# Mutating a minibinder against a Nocardia ANTAR domain-containing protein

The target was an ANTAR domain-containing protein from Nocardia, possibly just one domain of it, and the binder was a 91-residue helical minibinder.

Target sequence: MYVCDWSITSALVDEFAERLPDREETDWRVSWLPGRLVTRAQAIAAMELVEMLYDRSVTDTDTVQATIAATAAQLGIRPIDVAVALSSRHPNP

Starting binder: SSEEHYNKIQLVMAENAPELLKIIEKDIDKDPAKAGKKLIKFFEKKLGKNSPYAKQLRKMFKEQKTKEDIMHPLVFLEKRIKSSVEEIKAQ

Folding the sequences together gives this model.
């Protein structure tokens, strides 16, 4: 995951986050959280979530599940809310 | 408002995606600084030189000191432009 002052990108997924250019707001948007403004810390958490769930089929363990729940809590959402949001964007082949 | 500016930028990207992606693809491996300059000029023309987005683009590329550093804004913009096309198509 590449994090800088204006954007967050991933080599694993096509999701991204960006800082809005309005100088009166320092809020971020995340591609899989439409219509929601988040803090930079929350944008990082959102990008960590999508990367963890990308690898879930090969490394799904109780430790990974606990990390997912803790990271989703930073966004004020439940793990099921994450799964629903991402399944609409990344349907299984 | 910031939402209005976001929506305008999204529309500009979607309407001009083939030209923008060609700018990136042509120079990203050989002269990424040239690609960055072309993108800045494009958005200055479409949005105005004092547009908050044009100012952000100038800052993105000004702060990069190596070819590898310049790659990161270009990779982001490629993803951002493609996302704008997909979002407009979903409407």
């Amino acid at each position: 995951m590449y994090v800088c002052d204006w954007s967050i990108t991933s080599a694993l997924v096509d999701e991204f986050a960006e800082r809005l250019p309005d100088r009166e707001e320092t809020d971020w948007r995340v591609s899989w959280l439409p219509g929601r403004l988040v803090t930079r810390a929350q944008a990082i958490a959102a990008m960590e979530l999508v990367e963890m769930l990308y690898d879930r089929s090969v490394t799904d363990t109780d430790t990974v599940q606990a990390t997912i729940a803790a990271t989703a809590a930073q966004l004020g959402i439940r793990p099921i809310d994450v799964a629903v949001a991402l399944s609409s964007r990344h349907p299984n082949p | 408002s910031s939402e209005e500016h976001y929506n305008k930028i999204q529309l500009v990207m979607a309407e001009n995606a083939p030209e923008l992606l060609k700018i990136i693809e042509k120079d990203i491996d050989k002269d990424p600084a040239k690609a960055g300059k072309k993108l800045i000029k494009f958005f200055e023309k479409k949005l105005g030189k004092n547009s908050p987005y044009a100012k952000q683009l100038r800052k993105m590329f000004k702060e990069q000191k190596t070819k590898e550093d310049i790659m990161h804004p270009l990779v982001f913009l490629e993803k951002r432009i493609k996302s704008s096309v997909e979002e407009i198509k979903a409407q």

The site combined strand residues of the target, including Tyr2, Ser7, Thr9, Phe16 and Glu18, with loop residues such as Asp5, Trp6, Asp14 and Pro21. It offered aromatic surfaces interspersed with acidic groups, faced mainly by the binder's helices 3 and 4.

All structures and binding effects here were computed, and none was tested experimentally. Each mutant was made from, and compared with, the best design at that point, called the parent.

## 1. R80H

The binder's Arg80, on helix 4, lay against the target's Phe16 and formed a salt bridge with Glu18. In the R80H variant, the predicted interaction with the target was greatly weakened. The mutant could not be placed reliably on the site. Histidine is shorter than arginine and mostly neutral, so it probably could not sustain the charge pair.

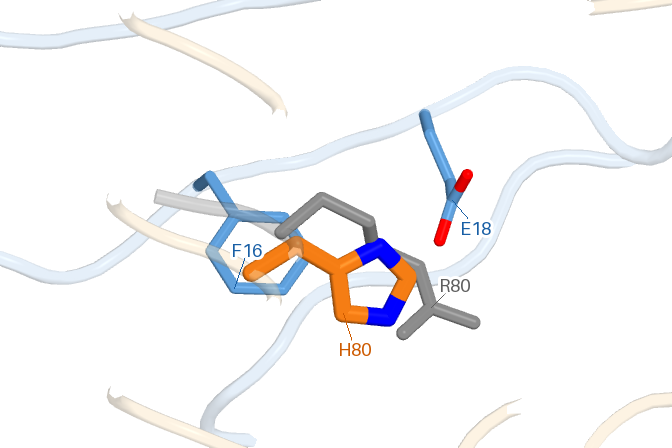
R80H beside the target's Phe16 and Glu18, with the old side chain in gray, the new one in orange and target residues in blue. Only one of the repeated predictions is pictured each time, with dashes for its possible hydrogen bonds; only those that persist from model to model count as bonds in the text.

## 2. R80N

The next mutation put a small polar amide in place of the same arginine, next to the target's Phe16 and Glu18. R80N tended to worsen modelled binding severely. No dependable binding arrangement emerged. Asparagine can form hydrogen bonds, but it likely lacked both the reach and the charge needed here.

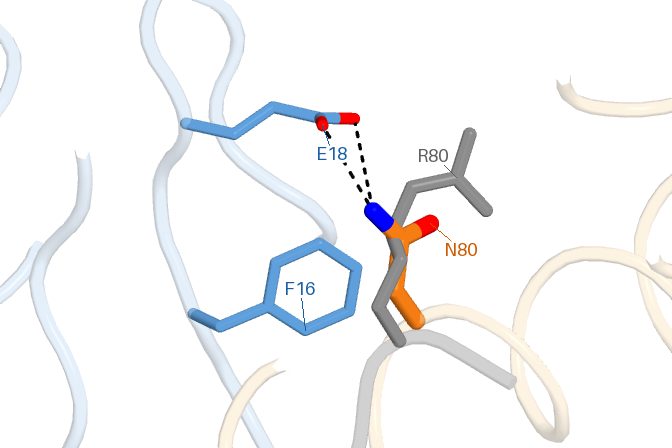
R80N with the target's Phe16 and Glu18.

## 3. D29K and Q56M

The binder's Asp29, on helix 1, had no lasting contact with the target, while Gln56, on helix 3, rested on the target's Pro21. With D29K and Q56M installed, the design was predicted to be a superior binder, and it became the parent.

Met56 touched the target's Trp6 as well as Pro21, whereas Lys29 still had no regular partner there. Elsewhere, the binder's Ser2 met the target's Arg23, and its Lys79 met Phe16. A flexible, nonpolar methionine plausibly suited the indole and proline rings, but neither mutation was tried alone, so the credit could not be assigned.

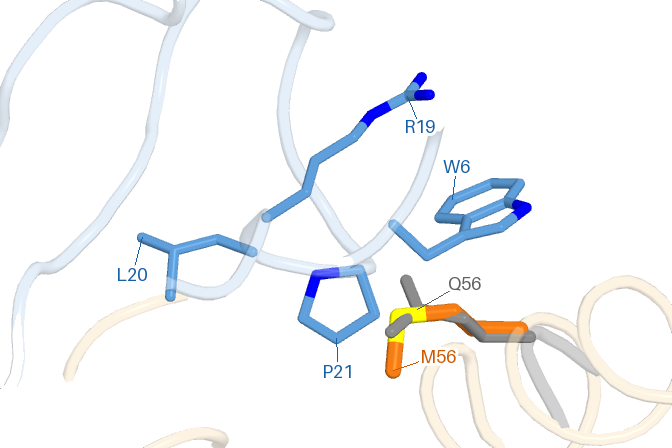
Q56M with the target's Trp6, Arg19, Leu20 and Pro21.

## 4. K79H

The parent's Lys79, on helix 4, hydrogen-bonded to the backbone of the target's Val13, paired with Asp14 and leaned on Phe16. For K79H, the computed consequence was that binding worsened.

His79 touched Asp14 and Phe16 but made neither the salt bridge nor the backbone bond. A new contact between the binder's His5 and the target's Pro21 did not make up the difference. This acidic loop apparently preferred lysine's long, charged side chain.

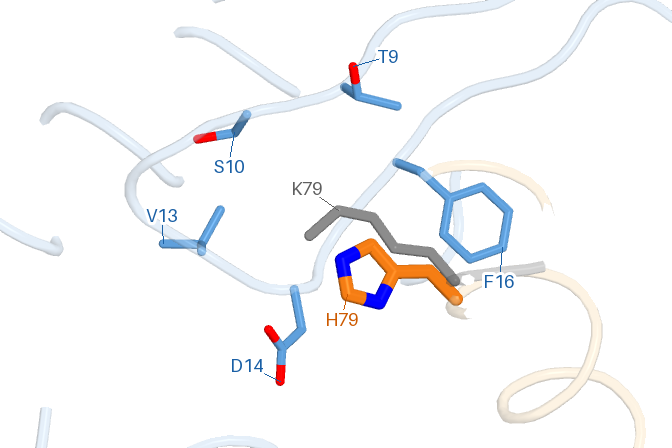
K79H with the target's Thr9, Ser10, Val13, Asp14 and Phe16.

## 5. F76Y

The binder's Phe76, on helix 4, spanned the target's strand residues Ser7, Thr9, Phe16 and Glu18. What F76Y produced was tighter predicted binding, and the mutation was carried forward.

Tyr76 stayed against Ser7, Phe16 and Glu18 and added a hydrogen bond to Glu18, while the binder's Val75 took over the contact with Thr9. The likely advantage was a hydroxyl that could engage the carboxylate without giving up the broad aromatic ring.

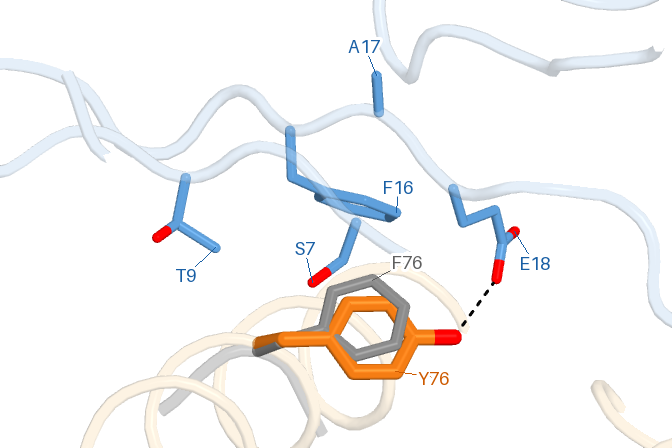
F76Y among the target's Ser7, Thr9, Phe16 and Glu18.

## 6. P73L

Pro73 sat in the binder's helix 4 without consistently touching the target. In the P73L variant, the modelled interaction was strengthened, making this the new parent.

Leu73 only grazed the target's Cys4 and Ser7. The binder's Tyr76 picked up Thr9 as Val75 let go of it, and Ser2 lost its contact with the target's Arg23. These small shifts did not clearly explain the gain. Replacing proline with a helix-friendly residue may have steadied helix 4 or adjusted how it sat.

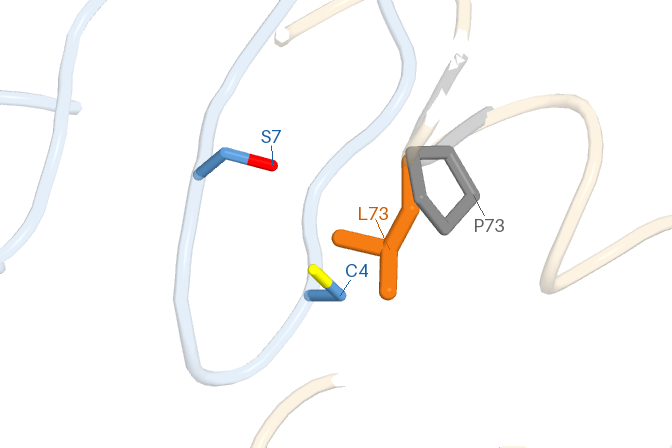
P73L near the target's Cys4 and Ser7.

## 7. H72D

The binder's His72, also on helix 4, rested against the target's Tyr2. Changing it to aspartate tended to make computed binding much worse. Asp72 kept no stable contact with the target. A short carboxylate was probably a poor substitute for a ring beside tyrosine, and it added negative charge near an already acidic surface.

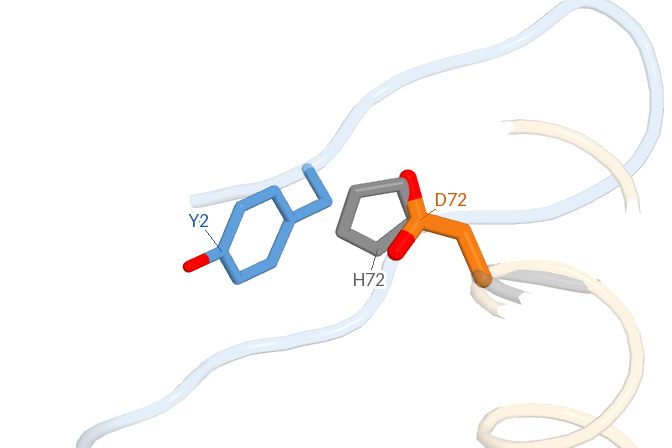
H72D beside the target's Tyr2.

## 8. Q64W and R80K

Gln64, in a binder loop, just brushed the target's Trp6, while Arg80 held its contacts with the target's Phe16 and Glu18. With Q64W and R80K installed, the mutant was expected to be an inferior binder.

Trp64 reached the target's Cys4, and Lys80 preserved both the packing and the Glu18 salt bridge, although the binder's Tyr76 lost touch with Thr9. The bulky tryptophan might have shifted the interface, or lysine might have been an imperfect stand-in for arginine. The two effects could not be separated.

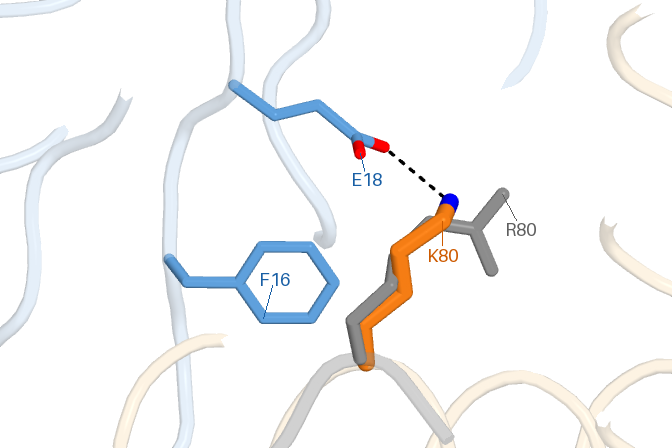
R80K with the target's Phe16 and Glu18.

## 9. Y76M

The parent's Tyr76 covered the target's Ser7, Thr9, Phe16 and Glu18 and hydrogen-bonded to the last of these. What Y76M produced was far weaker predicted binding.

Met76 retained Ser7, Thr9 and Phe16 but lost Glu18 entirely, and the binder's Lys79 shifted its packing from Thr9 to Asp14. Hydrophobic bulk alone seemed insufficient, since methionine offered neither a flat ring nor a hydroxyl.

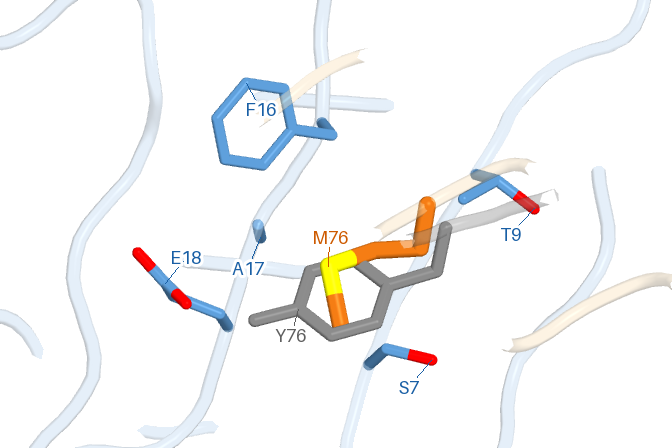
Y76M among the target's Ser7, Thr9, Phe16 and Glu18.

## 10. E63Q and Y76K

The binder's Glu63, on helix 3, lay against the target's Trp6 and hydrogen-bonded to it, close to the like-charged Asp5. It became glutamine, while Tyr76, lying across the target's strands, became lysine. The computed consequence of the pair was that binding worsened sharply.

The complex was too uncertain for new contacts to be read. Losing the tyrosine was a plausible cause, given Y76M, but E63Q may have contributed.

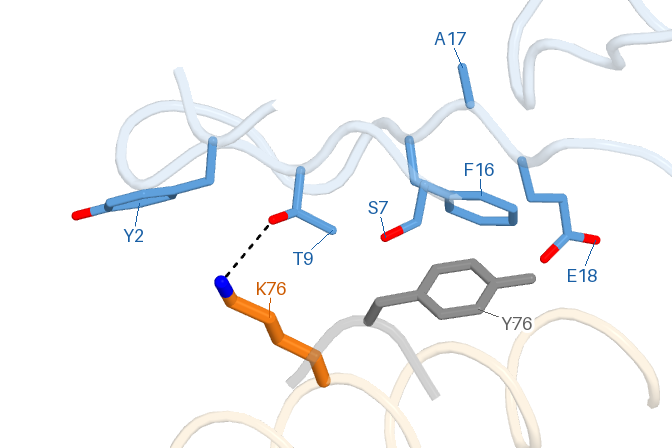
Y76K with the target's Tyr2, Ser7, Thr9, Phe16 and Glu18.

## 11. K59E and Y76H

The binder's Lys59, on helix 3, lay along the target's Trp6, and Tyr76 made its strand contacts and its bond to Glu18. In the K59E and Y76H variant, the predicted interaction was greatly weakened.

Glu59 still touched Trp6, and His76 kept tyrosine's partners, including the hydrogen bond. However, the binder's Lys79 left Thr9 and lost its salt bridge with Asp14, now merely resting against it. The smaller ring may have reseated helix 4, or the acidic target may have disfavored the charge reversal at 59. Either way, a hydrogen bond to Glu18 did not by itself protect the design.

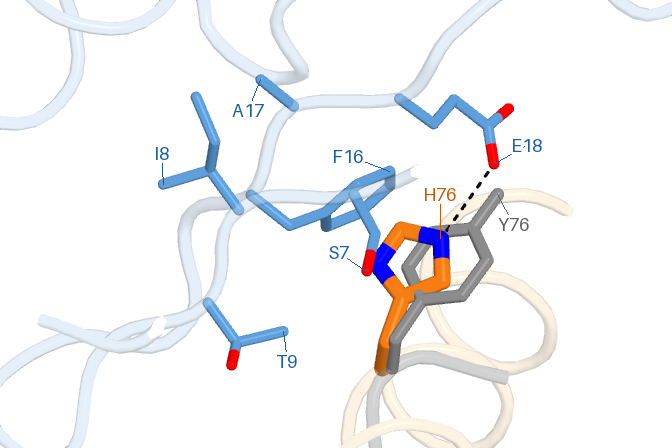
Y76H among the target's Ser7, Thr9, Phe16 and Glu18.

## 12. E63R

This mutation reversed the charge of the binder's Glu63, which bonded to the target's Trp6 and sat near Asp5. E63R tended to worsen modelled binding.

Arg63 still leaned on Trp6, and the like-charge pairing was gone, but so was the hydrogen bond. That bond may have been worth more than relief from the repulsion, as arginine's side chain cannot accept one from an indole NH.

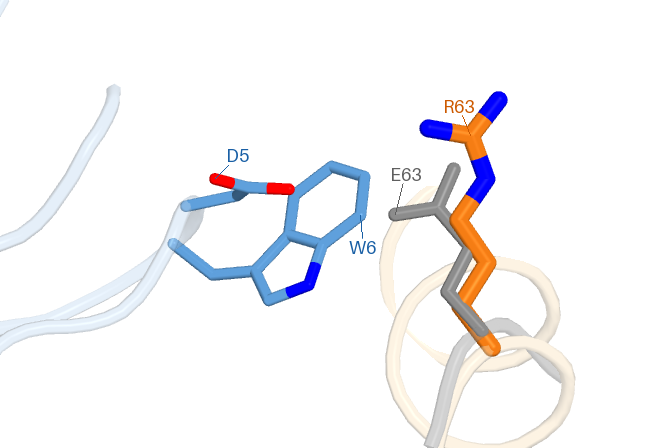
E63R beside the target's Asp5 and Trp6.

## 13. E63D

Here the same glutamate, next to the target's Asp5 and Trp6, was shortened with its charge intact. With E63D installed, the design was predicted to be a roughly equivalent binder, and the parent was retained.

Asp63 kept the hydrogen bond to Trp6 while losing both the packing against it and the close approach to Asp5. Together with E63R, this suggested that an acceptor for Trp6 mattered most, although the two losses may also have offset each other.

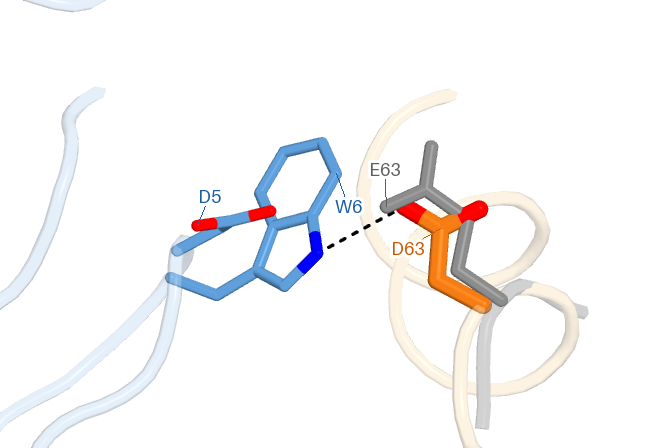
E63D beside the target's Asp5 and Trp6.

## 14. Y76N and R80Y

The binder's Tyr76 and Arg80, a helical turn apart, both engaged the target's Phe16 and Glu18. What Y76N and R80Y produced together was much weaker computed binding. No trustworthy placement was found. A ring at 80 apparently could not make up for removing both the ring at 76 and the positive charge, though each mutation's share was unknown.

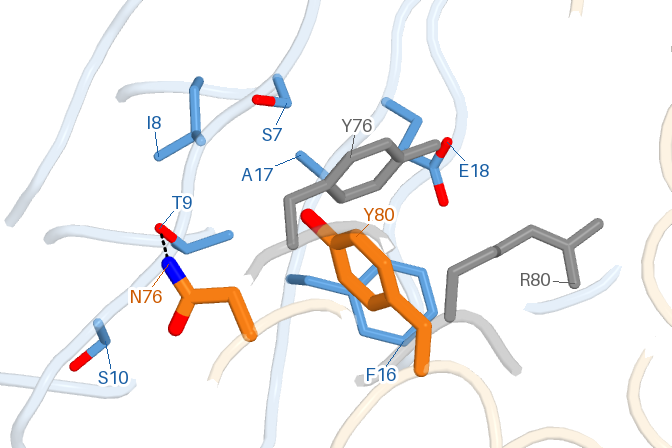
Y76N and R80Y with the target's Ser7, Thr9, Phe16 and Glu18.

## 15. Y76T

Threonine replaced the binder's Tyr76, which had spanned the target's Ser7, Thr9, Phe16 and Glu18. The predicted consequence of Y76T was that binding worsened severely.

Thr76 reached only Ser7 and Phe16. The binder's Lys79 traded its packing against Thr9 for a hydrogen bond, and its salt bridge with Asp14 for simple contact. Threonine's hydroxyl probably sat too close to the backbone to reach Glu18, and its small side chain covered less of the strands.

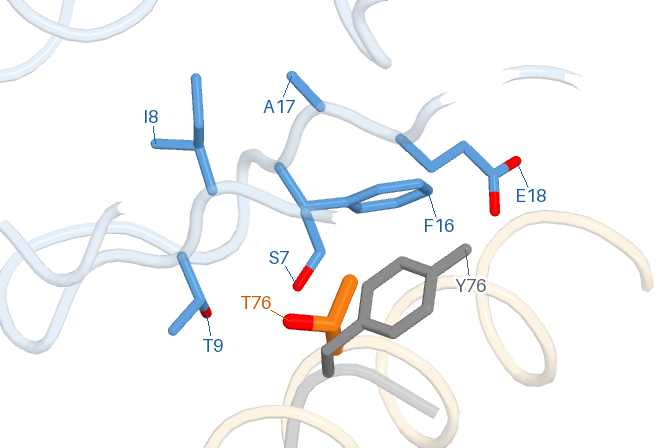
Y76T among the target's Ser7, Thr9, Phe16 and Glu18.

## 16. R80V

Valine replaced the binder's Arg80, the partner of the target's Phe16 and Glu18. In the R80V variant, the modelled interaction was much weakened. Val80 still touched Phe16 but had no contact with Glu18, suggesting that nonpolar packing could not substitute for a long side chain ending in a positive charge.

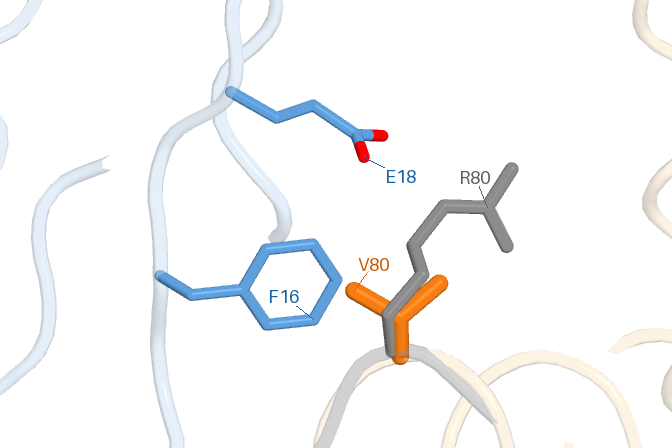
R80V with the target's Phe16 and Glu18.

## 17. R80M

Methionine put a long, uncharged side chain where the binder's Arg80 met the target's Phe16 and Glu18. R80M tended to make predicted binding far worse. Its position on the target was left unresolved. Since length without charge did not suffice, the salt bridge again looked like the missing ingredient.

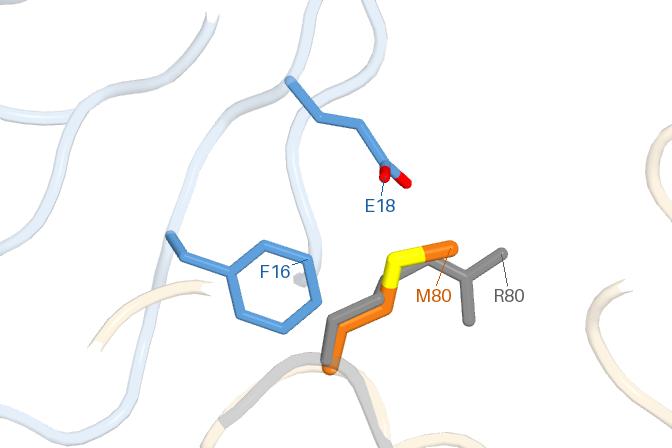
R80M with the target's Phe16 and Glu18.

## The resulting design and what the target favored

The best design was mutant 6, carrying D29K, Q56M, P73L and F76Y. It was predicted to bind far better than the starting design, and its interface was modelled with confidence.

Final binder: SSEEHYNKIQLVMAENAPELLKIIEKDIKKDPAKAGKKLIKFFEKKLGKNSPYAKMLRKMFKEQKTKEDIMHLLVYLEKRIKSSVEEIKAQ

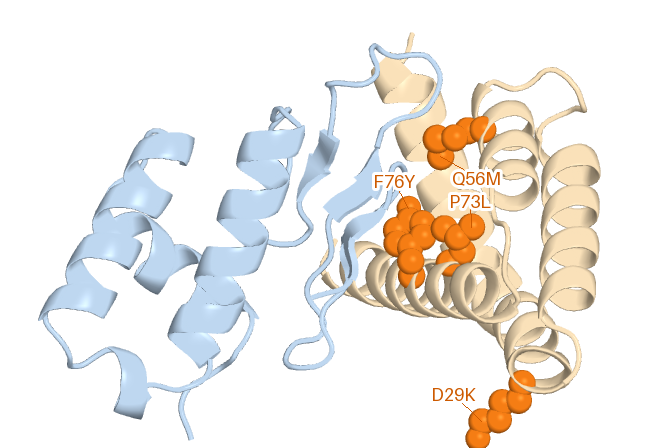
The whole final complex, with the target in pale blue, the binder in pale orange and side chains that differ from the start as orange spheres.

The predictions favored an interface carried by the binder's helix 4. Tyrosine did best at 76, covering the target's strands and hydrogen-bonding to Glu18, with arginine at 80 lying on Phe16 and pairing with that same glutamate. They also favored lysine at 79, for the target's Asp14 and nearby loop backbone, histidine at 72 against its Tyr2, and leucine over proline at 73.

On helix 3, the favored design gathered Met56, Lys59 and Met60 around the target's Trp6, although Met56 was only assessed together with Lys29. Position 63 appeared to want a hydrogen-bond acceptor for that tryptophan, with glutamate and aspartate about equal.

The predictions argued against removing the positive charge at 79 or 80, putting a smaller or nonaromatic residue at 76, placing aspartate at 72, or installing arginine at 63 merely because the target's Asp5 lay nearby.